# Swapping side chains on a minibinder against a Clostridium GntR-type protein

## The starting design

The starting design was a 64-residue minibinder against an HTH gntR-type domain-containing protein from Clostridium. All structures and binding effects described here were computed, not measured.

Target sequence: MLIEIQFDSETPIYMQIRNEIVKAIATGKLKDGDGLPSVRQMSSMIEVNLHTINKAYNILKSEGYVQIDRRKGVIVKVDKKESYKTEFEEKMELILSESFLMGISEEEVLKRVKENFKKFSKED

Starting binder: MKRELIEDRPGLRVYRLGKIILLIILEKDGKWYFDIPLDSGVTLRIAVKSFEEAEEWADRIEAQ

A model of the two together, with the target as the first chain:
């Protein structure tokens, strides 16, 4: 699977890494129990500060997408949090508000939802 | 240590640097990428503006 990084993006590197991993898990390109690259390997290969990589991995852990395994390091393990439902509602309201102001129709929004869910893995 | 040229054809250049493989790829979207396969089976992909920028990435990794 690919983790794509765009260094000239306005999106911080740690957020790009977090987002790529979340999408990879959702589409099944990263499966439950799969190991992420080590922080040192990531940092050394693309000359990104260890803190930046650690920040991405700590966010993923805090959000319930990965866990620490003694033998494998950071591994995929999704913890479905009931508290996420409130966060989902708030994020959806904001993105839909932005979309409305930018002229994106309800029909277009529904089409994109359907298209994205076609890409997702059907199991955990 | 110096990278070794393994493959060089239109839209693809592959180097070996010790245990590391470096790829410079022109994708169907018309964009160049610099790819670094990792031990985990994950590939780091750096979006670049040109073949020359990808070569600069190869230079930086080689200089480590």
């Amino acid at each position: 699977m690919l983790i794509e990084i765009q260094f000239d993006s306005e999106t911080p590197i740690y957020m790009q890494i977090r987002n790529e991993i979340v999408k990879a898990i959702a589409t099944g390109k990263l499966k439950d129990g799969d190991g992420l690259p080590s922080v040192r390997q990531m940092s050394s290969m693309i000359e990104v500060n260890l803190h930046t990589i650690n920040k991405a991995y700590n966010i993923l852990k805090s959000e319930g997408y990965v866990q620490i395994d003694r033998r494998k390091g950071v591994i995929v393990k999704v913890d479905k949090k009931e508290s996420y439902k409130t966060e989902f509602e708030e994020k959806m309201e904001l993105i839909l508000s932005e979309s409305f102001l930018m002229g994106i129709s309800e029909e277009e929004v529904l089409k994109r939802v359907k298209e994205n869910f076609k890409k997702f893995s059907k199991e955990d | 240590m110096k990278r070794e040229l393994i493959e060089d054809r239109p839209g693809l250049r592959v180097y070996r640097l010790g245990k590391i493989i470096l790829l410079i790829i022109l994708e169907k979207d018309g964009k160049w990428y610099f790819d670094i396969p990792l031990d985990s089976g994950v590939t780091l992909r750096i979006a670049v503006k040109s073949f020359e920028e990808a070569e600069e990435w190869a230079d930086r990794i080689e200089a480590q």

The binder's fifth strand lay alongside the target's N-terminal strand, with binder Thr43, Arg45 and Ala47 making backbone hydrogen bonds to target Met1, Ile3 and Ile5. Binder Ile20, Ile36, Leu44, Ile46 and Trp57 covered a hydrophobic patch formed by target Phe7, Met42, Met45 and Ile46. Polar side chains reached toward target Asp8 and Glu47.

Each step applied one or two swaps to the binder, starting from the best design so far, and only improvements were carried forward.

## Step 1: Val42→Leu and Thr43→Ile

Binder Val42 rested against target Met1, Ile3 and Pro37, while binder Thr43 paired with the target strand and touched its Leu2. When both swaps were introduced, the prediction was looser binding. Both positions kept their partners, although binder Gln64 lost its hydrogen bond to target Glu47. The local contacts did not explain the decline.

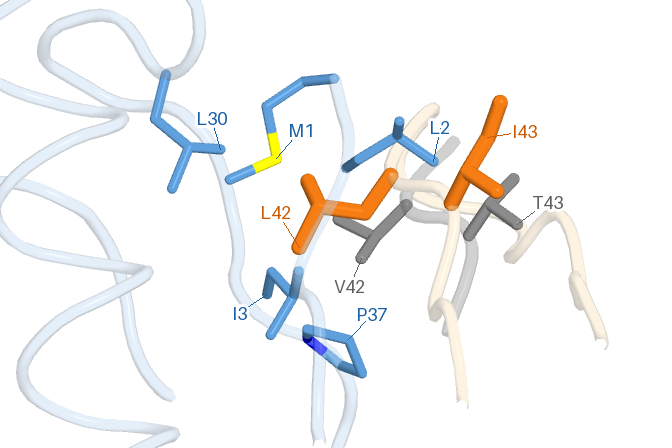
Val42→Leu and Thr43→Ile near target Met1, Leu2, Ile3 and Pro37, with old side chains gray, new ones orange and target residues blue. Each close-up shows one of several predicted models, with close polar atoms joined by dashes; a bond that most other predictions lack is treated as absent in the text.

## Step 2: Ile36→Trp and Ile61→Trp

Binder Ile36 sat against target Met45, which binder Ile61 only grazed. With these swaps, the modelled interaction was severely undermined, and no reliable bound arrangement emerged. Two indole rings may have been too bulky for this space.

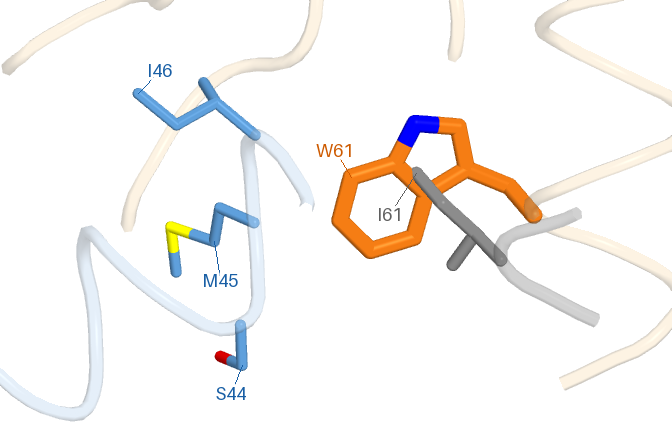
Ile61→Trp beside target Ser44, Met45 and Ile46.

## Step 3: Tyr33→Asn and Gln64→Ala

Binder Tyr33 brushed target Glu4, and binder Gln64 hydrogen-bonded to target Glu47 and the backbone of target Ser44. Predicted affinity after the swaps stood below that of the starting design. Asn33 made no lasting contact, and Ala64 only skimmed target Glu47. Binder Leu44 also traded target Met42 for Ile5. Losing the glutamine's hydrogen bonds plausibly contributed.

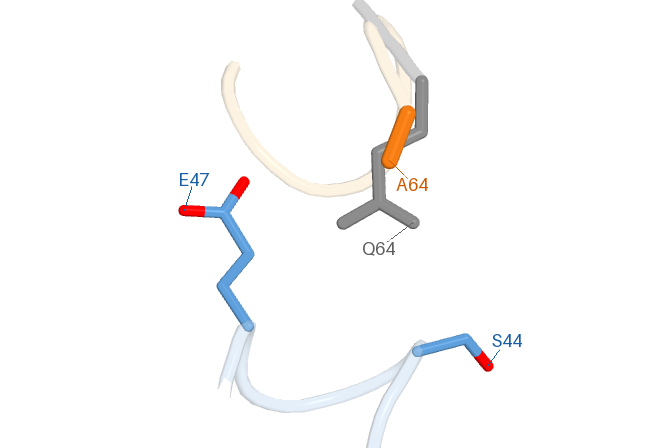
Gln64→Ala with target Ser44 and Glu47.

## Step 4: Thr43→Val and Trp57→Met

Binder Thr43 touched target Leu2, and Trp57, on the binder's helix, covered target Phe7 and Ile46. In this mutant, computed binding was diminished. Val43 preserved the strand contacts, but Met57 scarcely reached target Phe7. The lost packing may have outweighed a new salt bridge between binder Arg60 and target Glu47.

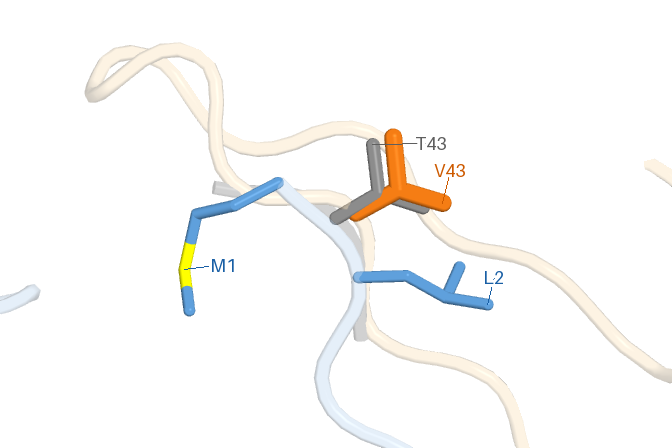
Thr43→Val next to target Met1 and Leu2.

## Step 5: Asp35→Glu and Lys49→Glu

Binder Asp35 lightly touched target Leu2, and Lys49, in a binder loop, formed a salt bridge with target Asp8. The variant seemed, by prediction, to bind less strongly than the starting design. Glu35 remained peripheral, while Glu49 put a negative charge near target Asp8, and binder Ile46 lost contact with target Ile46. Turning attraction into repulsion was the likeliest cost.

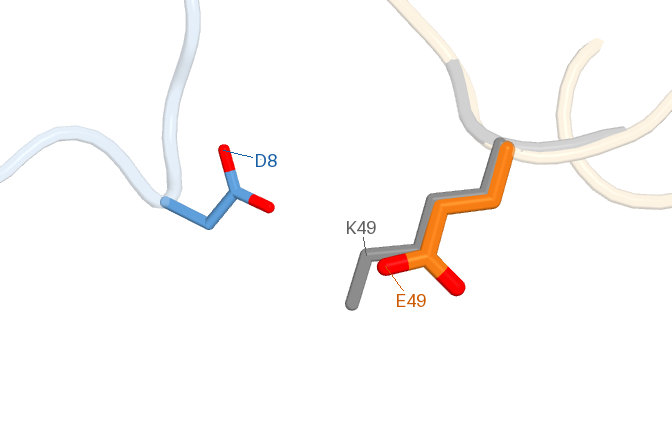
Lys49→Glu near target Asp8.

## Step 6: Arg45→Asn and Ala47→Asn

Both binder residues belonged to the paired strand, with Arg45 lying across target Leu2 and Glu4, and Ala47 against target Gln6. The mutant was expected to bind far less avidly than the starting design and could not be placed reliably on the target. Asparagine is a poor strand former, so either swap might have disturbed the pairing.

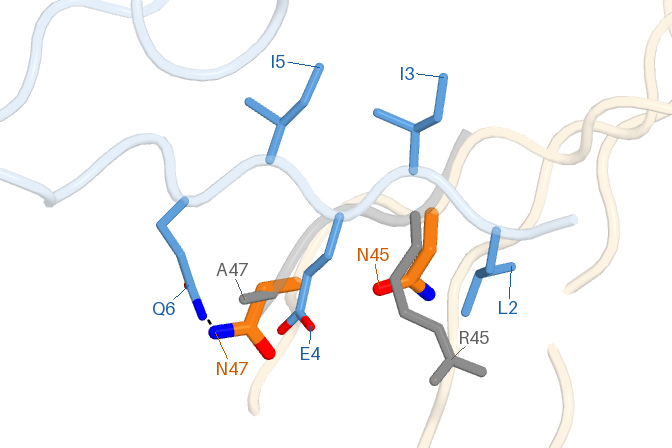
Arg45→Asn and Ala47→Asn along target Leu2 through Gln6.

## Step 7: Tyr33→Arg and Asp35→Tyr

On the binder's fourth strand, Tyr33 and Asp35 made only glancing contact with target Glu4 and Leu2, respectively. Introducing the pair gave much looser predicted binding, with no dependable docking. Such light contacts did not explain so large a drop, though these residues may have supported the binder's own sheet.

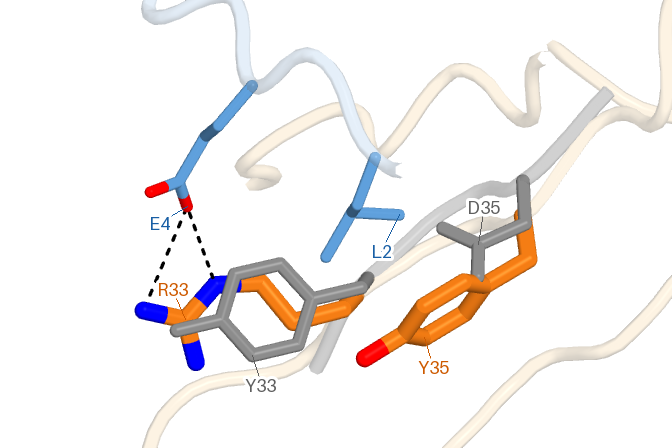
Tyr33→Arg and Asp35→Tyr near target Leu2 and Glu4.

## Step 8: Ala47→Glu and Gln64→Ser

Binder Ala47 touched target Gln6, and binder Gln64 hydrogen-bonded to target Ser44 and Glu47. Owing to these swaps, the computed interaction was undermined. Glu47 of the binder kept its backbone bond and gained a hydrogen bond to target Gln6, but approached the like charge of target Glu4. Ser64 held no stable contact. Repulsion, the missing glutamine bonds or both could have been responsible.

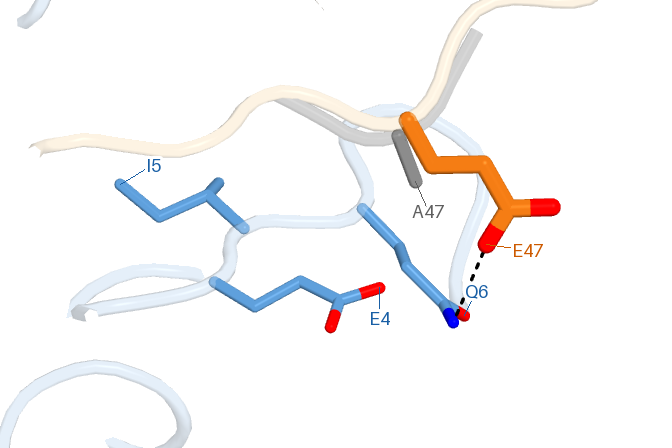
Ala47→Glu opposite target Glu4, Ile5 and Gln6.

## Step 9: Arg45→Asn

Binder Arg45 lay over target Leu2 and Glu4, its backbone bonded to target Ile3 and Ile5. Predicted affinity after this single swap stood far below that of the starting design, and the binding mode became uncertain. This swap alone was therefore enough to cause a drop like that in step 6. Arginine probably suited the site by offering a long stem for packing and a positive tip near an acid.

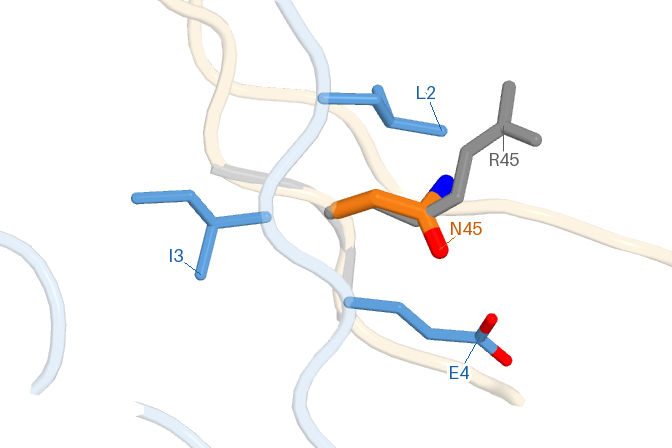
Arg45→Asn opposite target Leu2, Ile3 and Glu4.

## Step 10: Lys49→Arg

Binder Lys49 was salt-bridged to target Asp8. In the arginine mutant, predicted binding was roughly preserved, and the starting design stayed in place. Arg49 only brushed target Asp8. Taken with step 5, this suggested that avoiding a negative charge here mattered more than keeping that particular bridge.

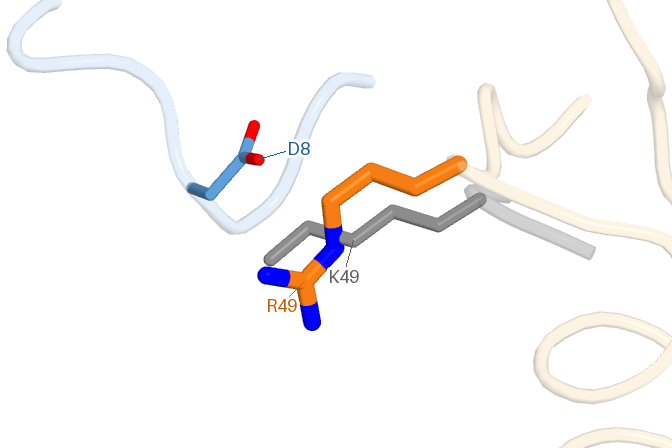
Lys49→Arg near target Asp8.

## Step 11: Ser40→Thr and Ala47→Val

Ser40, in a binder loop, grazed target Gly35 and Pro37, while binder Ala47 met target Gln6. The variant appeared in the prediction to bind more strongly, and it became the best design so far. Thr40 added light contacts with target Leu36 and Gln41. Val47 kept its backbone bond and nestled against both target Glu4 and Gln6. Valine's branched shape favors strands and offers more packing surface, which may have helped, but neither swap was tested alone.

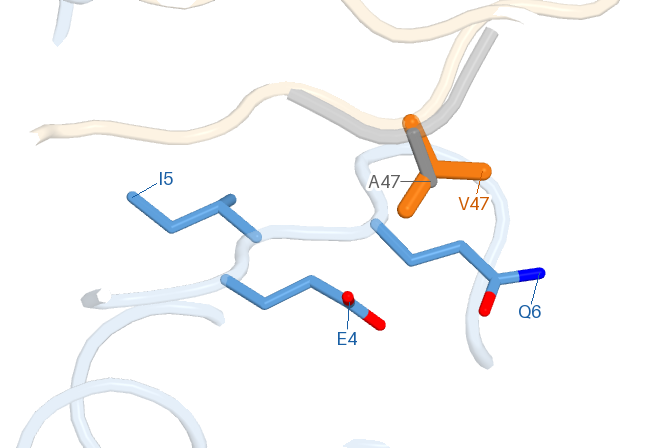
Ala47→Val opposite target Glu4, Ile5 and Gln6.

## Step 12: Leu38→Gly and Arg45→Lys

Binder Leu38 leaned on target Pro37 and Gln41, and binder Arg45 on target Leu2 and Glu4. This mutant was expected to bind much less avidly than the best design so far, and it yielded no trustworthy complex. Glycine removed a packing side chain, while lysine kept the charge but not the shape of arginine. Either could have done the damage.

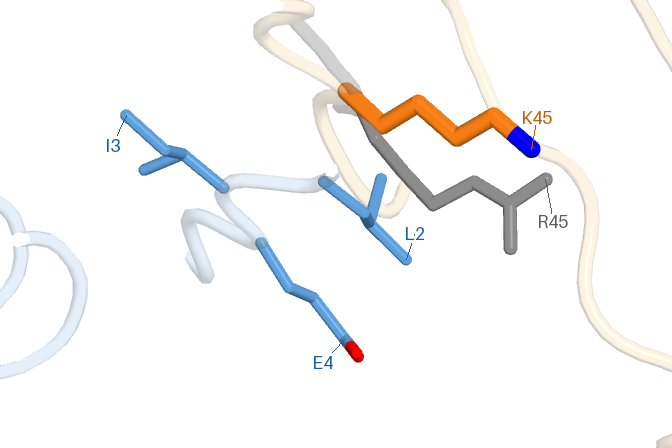
Arg45→Lys beside target Leu2, Ile3 and Glu4.

## Step 13: Thr43→Glu and Arg60→His

Binder Thr43 touched target Leu2, and binder Arg60 lay against target Glu47. Once the swaps were introduced, modelled binding was looser. Glu43 kept its backbone bonds but lost the packing with target Leu2. His60 hydrogen-bonded to target Ser44 and Glu47, and binder Asp39 met target Gln41. However, binder Ile20 and Ile36 left target Met45, and binder Gly41 lost a backbone bond to target Met1. The new contacts apparently could not repay those losses.

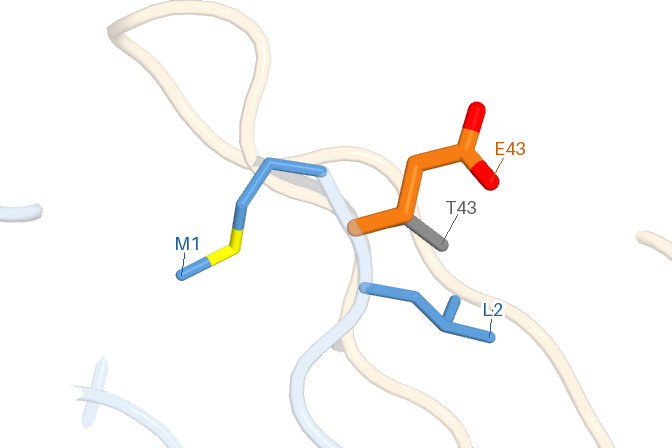
Thr43→Glu next to target Met1 and Leu2.

## Step 14: Ile20→Leu and Asp29→Asn

Ile20, on the binder's third strand, touched target Met45, while Asp29 sat in a binder loop without a regular target partner. With these swaps, the predicted interaction was reinforced, and both were carried forward alongside Thr40 and Val47. Leu20 still met target Met45, and Asn29 remained unengaged. Leucine may have fitted better, but the unchanged contacts left the gain unexplained.

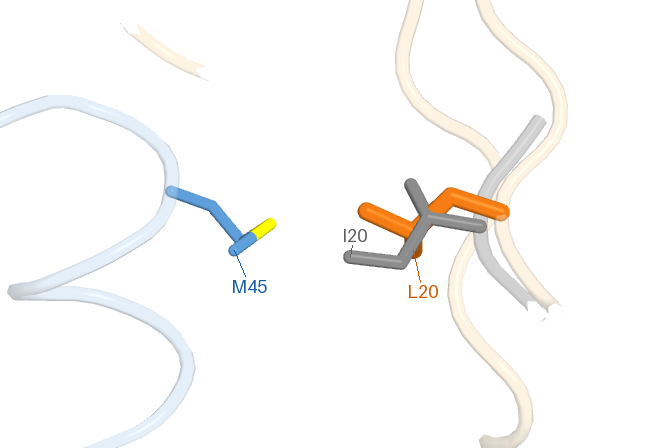
Ile20→Leu against target Met45.

## Step 15: Arg45→Lys and Arg60→Gln

Binder Arg45 covered target Leu2 and Glu4, and binder Arg60 by now formed a salt bridge with target Glu47. Computed affinity after the swaps stood far below that of the best design so far, with no convincing bound structure. Glutamine could not supply the bridge's charge. Arg45→Lys had also featured in step 12, which cast suspicion on it without isolating it.

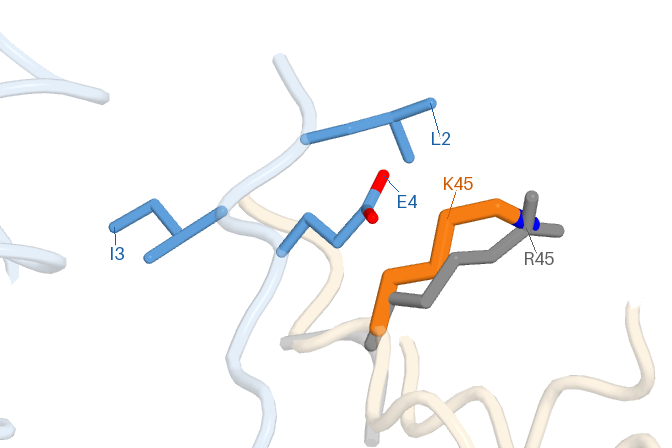
Arg45→Lys opposite target Leu2, Ile3 and Glu4.

## Step 16: Arg45→Ala and Ile46→Lys

Binder Arg45 faced target Leu2 and Glu4, while its neighbor Ile46 pointed toward target Phe7 and Ile46. In this mutant, predicted binding was greatly diminished, and the binder's placement was unresolved. Trimming the arginine and pushing a charge into a hydrophobic patch were both plausible causes.

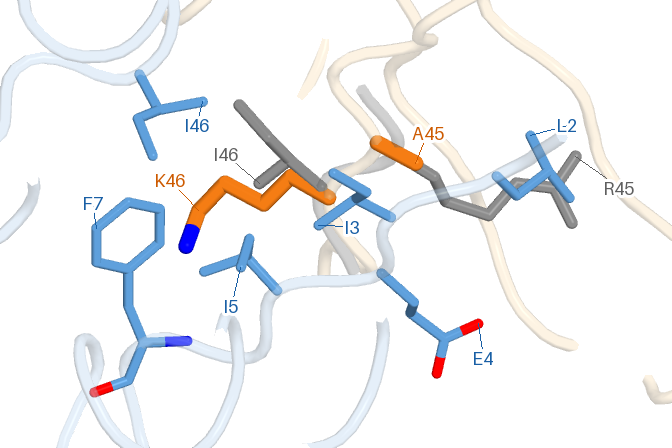
Arg45→Ala and Ile46→Lys laid onto the earlier design's pose, near target Leu2, Glu4, Phe7 and Ile46.

## Step 17: Ile36→Tyr and Ile61→Gly

Both binder isoleucines now pressed against target Met45. The modelled variant seemed to bind far less strongly than the best design so far. Tyr36 still met that methionine, but Gly61 hardly did, and binder Leu20 lost it. Binder Ile46 and Trp57 also parted from target Ile46 and Glu47, respectively, although binder Gln64 gained a hydrogen bond to target Ser44. A larger ring combined with a helix-weakening glycine probably distorted the hydrophobic surface.

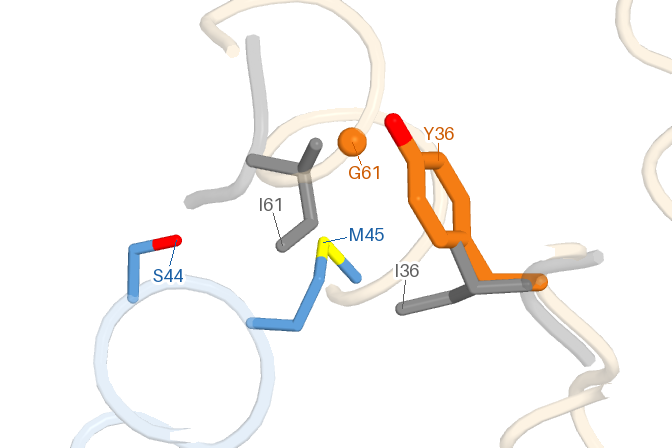
Ile36→Tyr and Ile61→Gly around target Ser44 and Met45.

## Step 18: Trp57→Arg

Binder Trp57 lay against target Phe7, Ile46 and Glu47. The arginine mutant was expected to bind more avidly than the best design so far, and the swap was kept. Arg57 still packed against target Phe7, while adding a hydrogen bond to the backbone of target Ile46 and a salt bridge to target Glu47. Binder Ile46 lost its contact with target Ile46. Unlike methionine in step 4, arginine apparently served both the hydrophobic patch and its acidic rim.

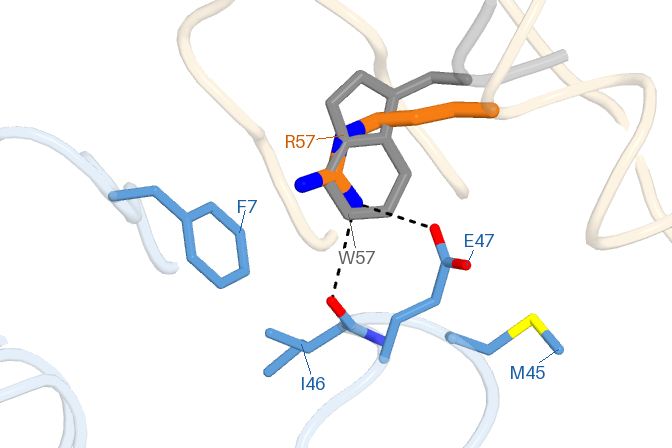
Trp57→Arg among target Phe7, Met45, Ile46 and Glu47.

## The final design

The best design overall carried Ile20→Leu, Asp29→Asn, Ser40→Thr, Ala47→Val and Trp57→Arg, and its predicted binding was far better than that of the starting design.

Final binder: MKRELIEDRPGLRVYRLGKLILLIILEKNGKWYFDIPLDTGVTLRIVVKSFEEAEERADRIEAQ

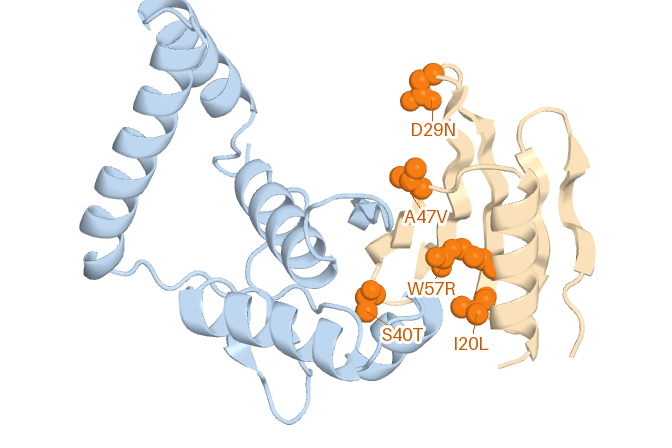
The whole final complex, with the target pale blue, the binder pale orange and the side chains that differ from the start as orange spheres.

## What this target wants from a binder

The predictions favored a binder strand, spanning positions 41 to 47, paired with target Met1 through Ile5. Along it they favored threonine at 43, arginine at 45 and hydrophobic side chains at 42, 44, 46 and 47. Every variant lacking binder Arg45 fared far worse, though only asparagine was tested alone.

They also favored medium-sized aliphatic residues at binder positions 20, 36, 44 and 61 around target Met45, with binder Leu38 and Thr40 against target Pro37. At the rim, the preferred design had arginines at 57 and 60 paired with target Glu47, glutamine at 64 bonded to the backbone of target Ser44, and a positive residue at 49 near target Asp8.

The warnings came mostly from paired swaps and were therefore less certain. The predictions disfavored acidic residues at binder positions 43, 47 and 49, large aromatics at 36 and 61, glycine at 38 or 61, lysine at 46, and the joint swaps Tyr33→Arg and Asp35→Tyr.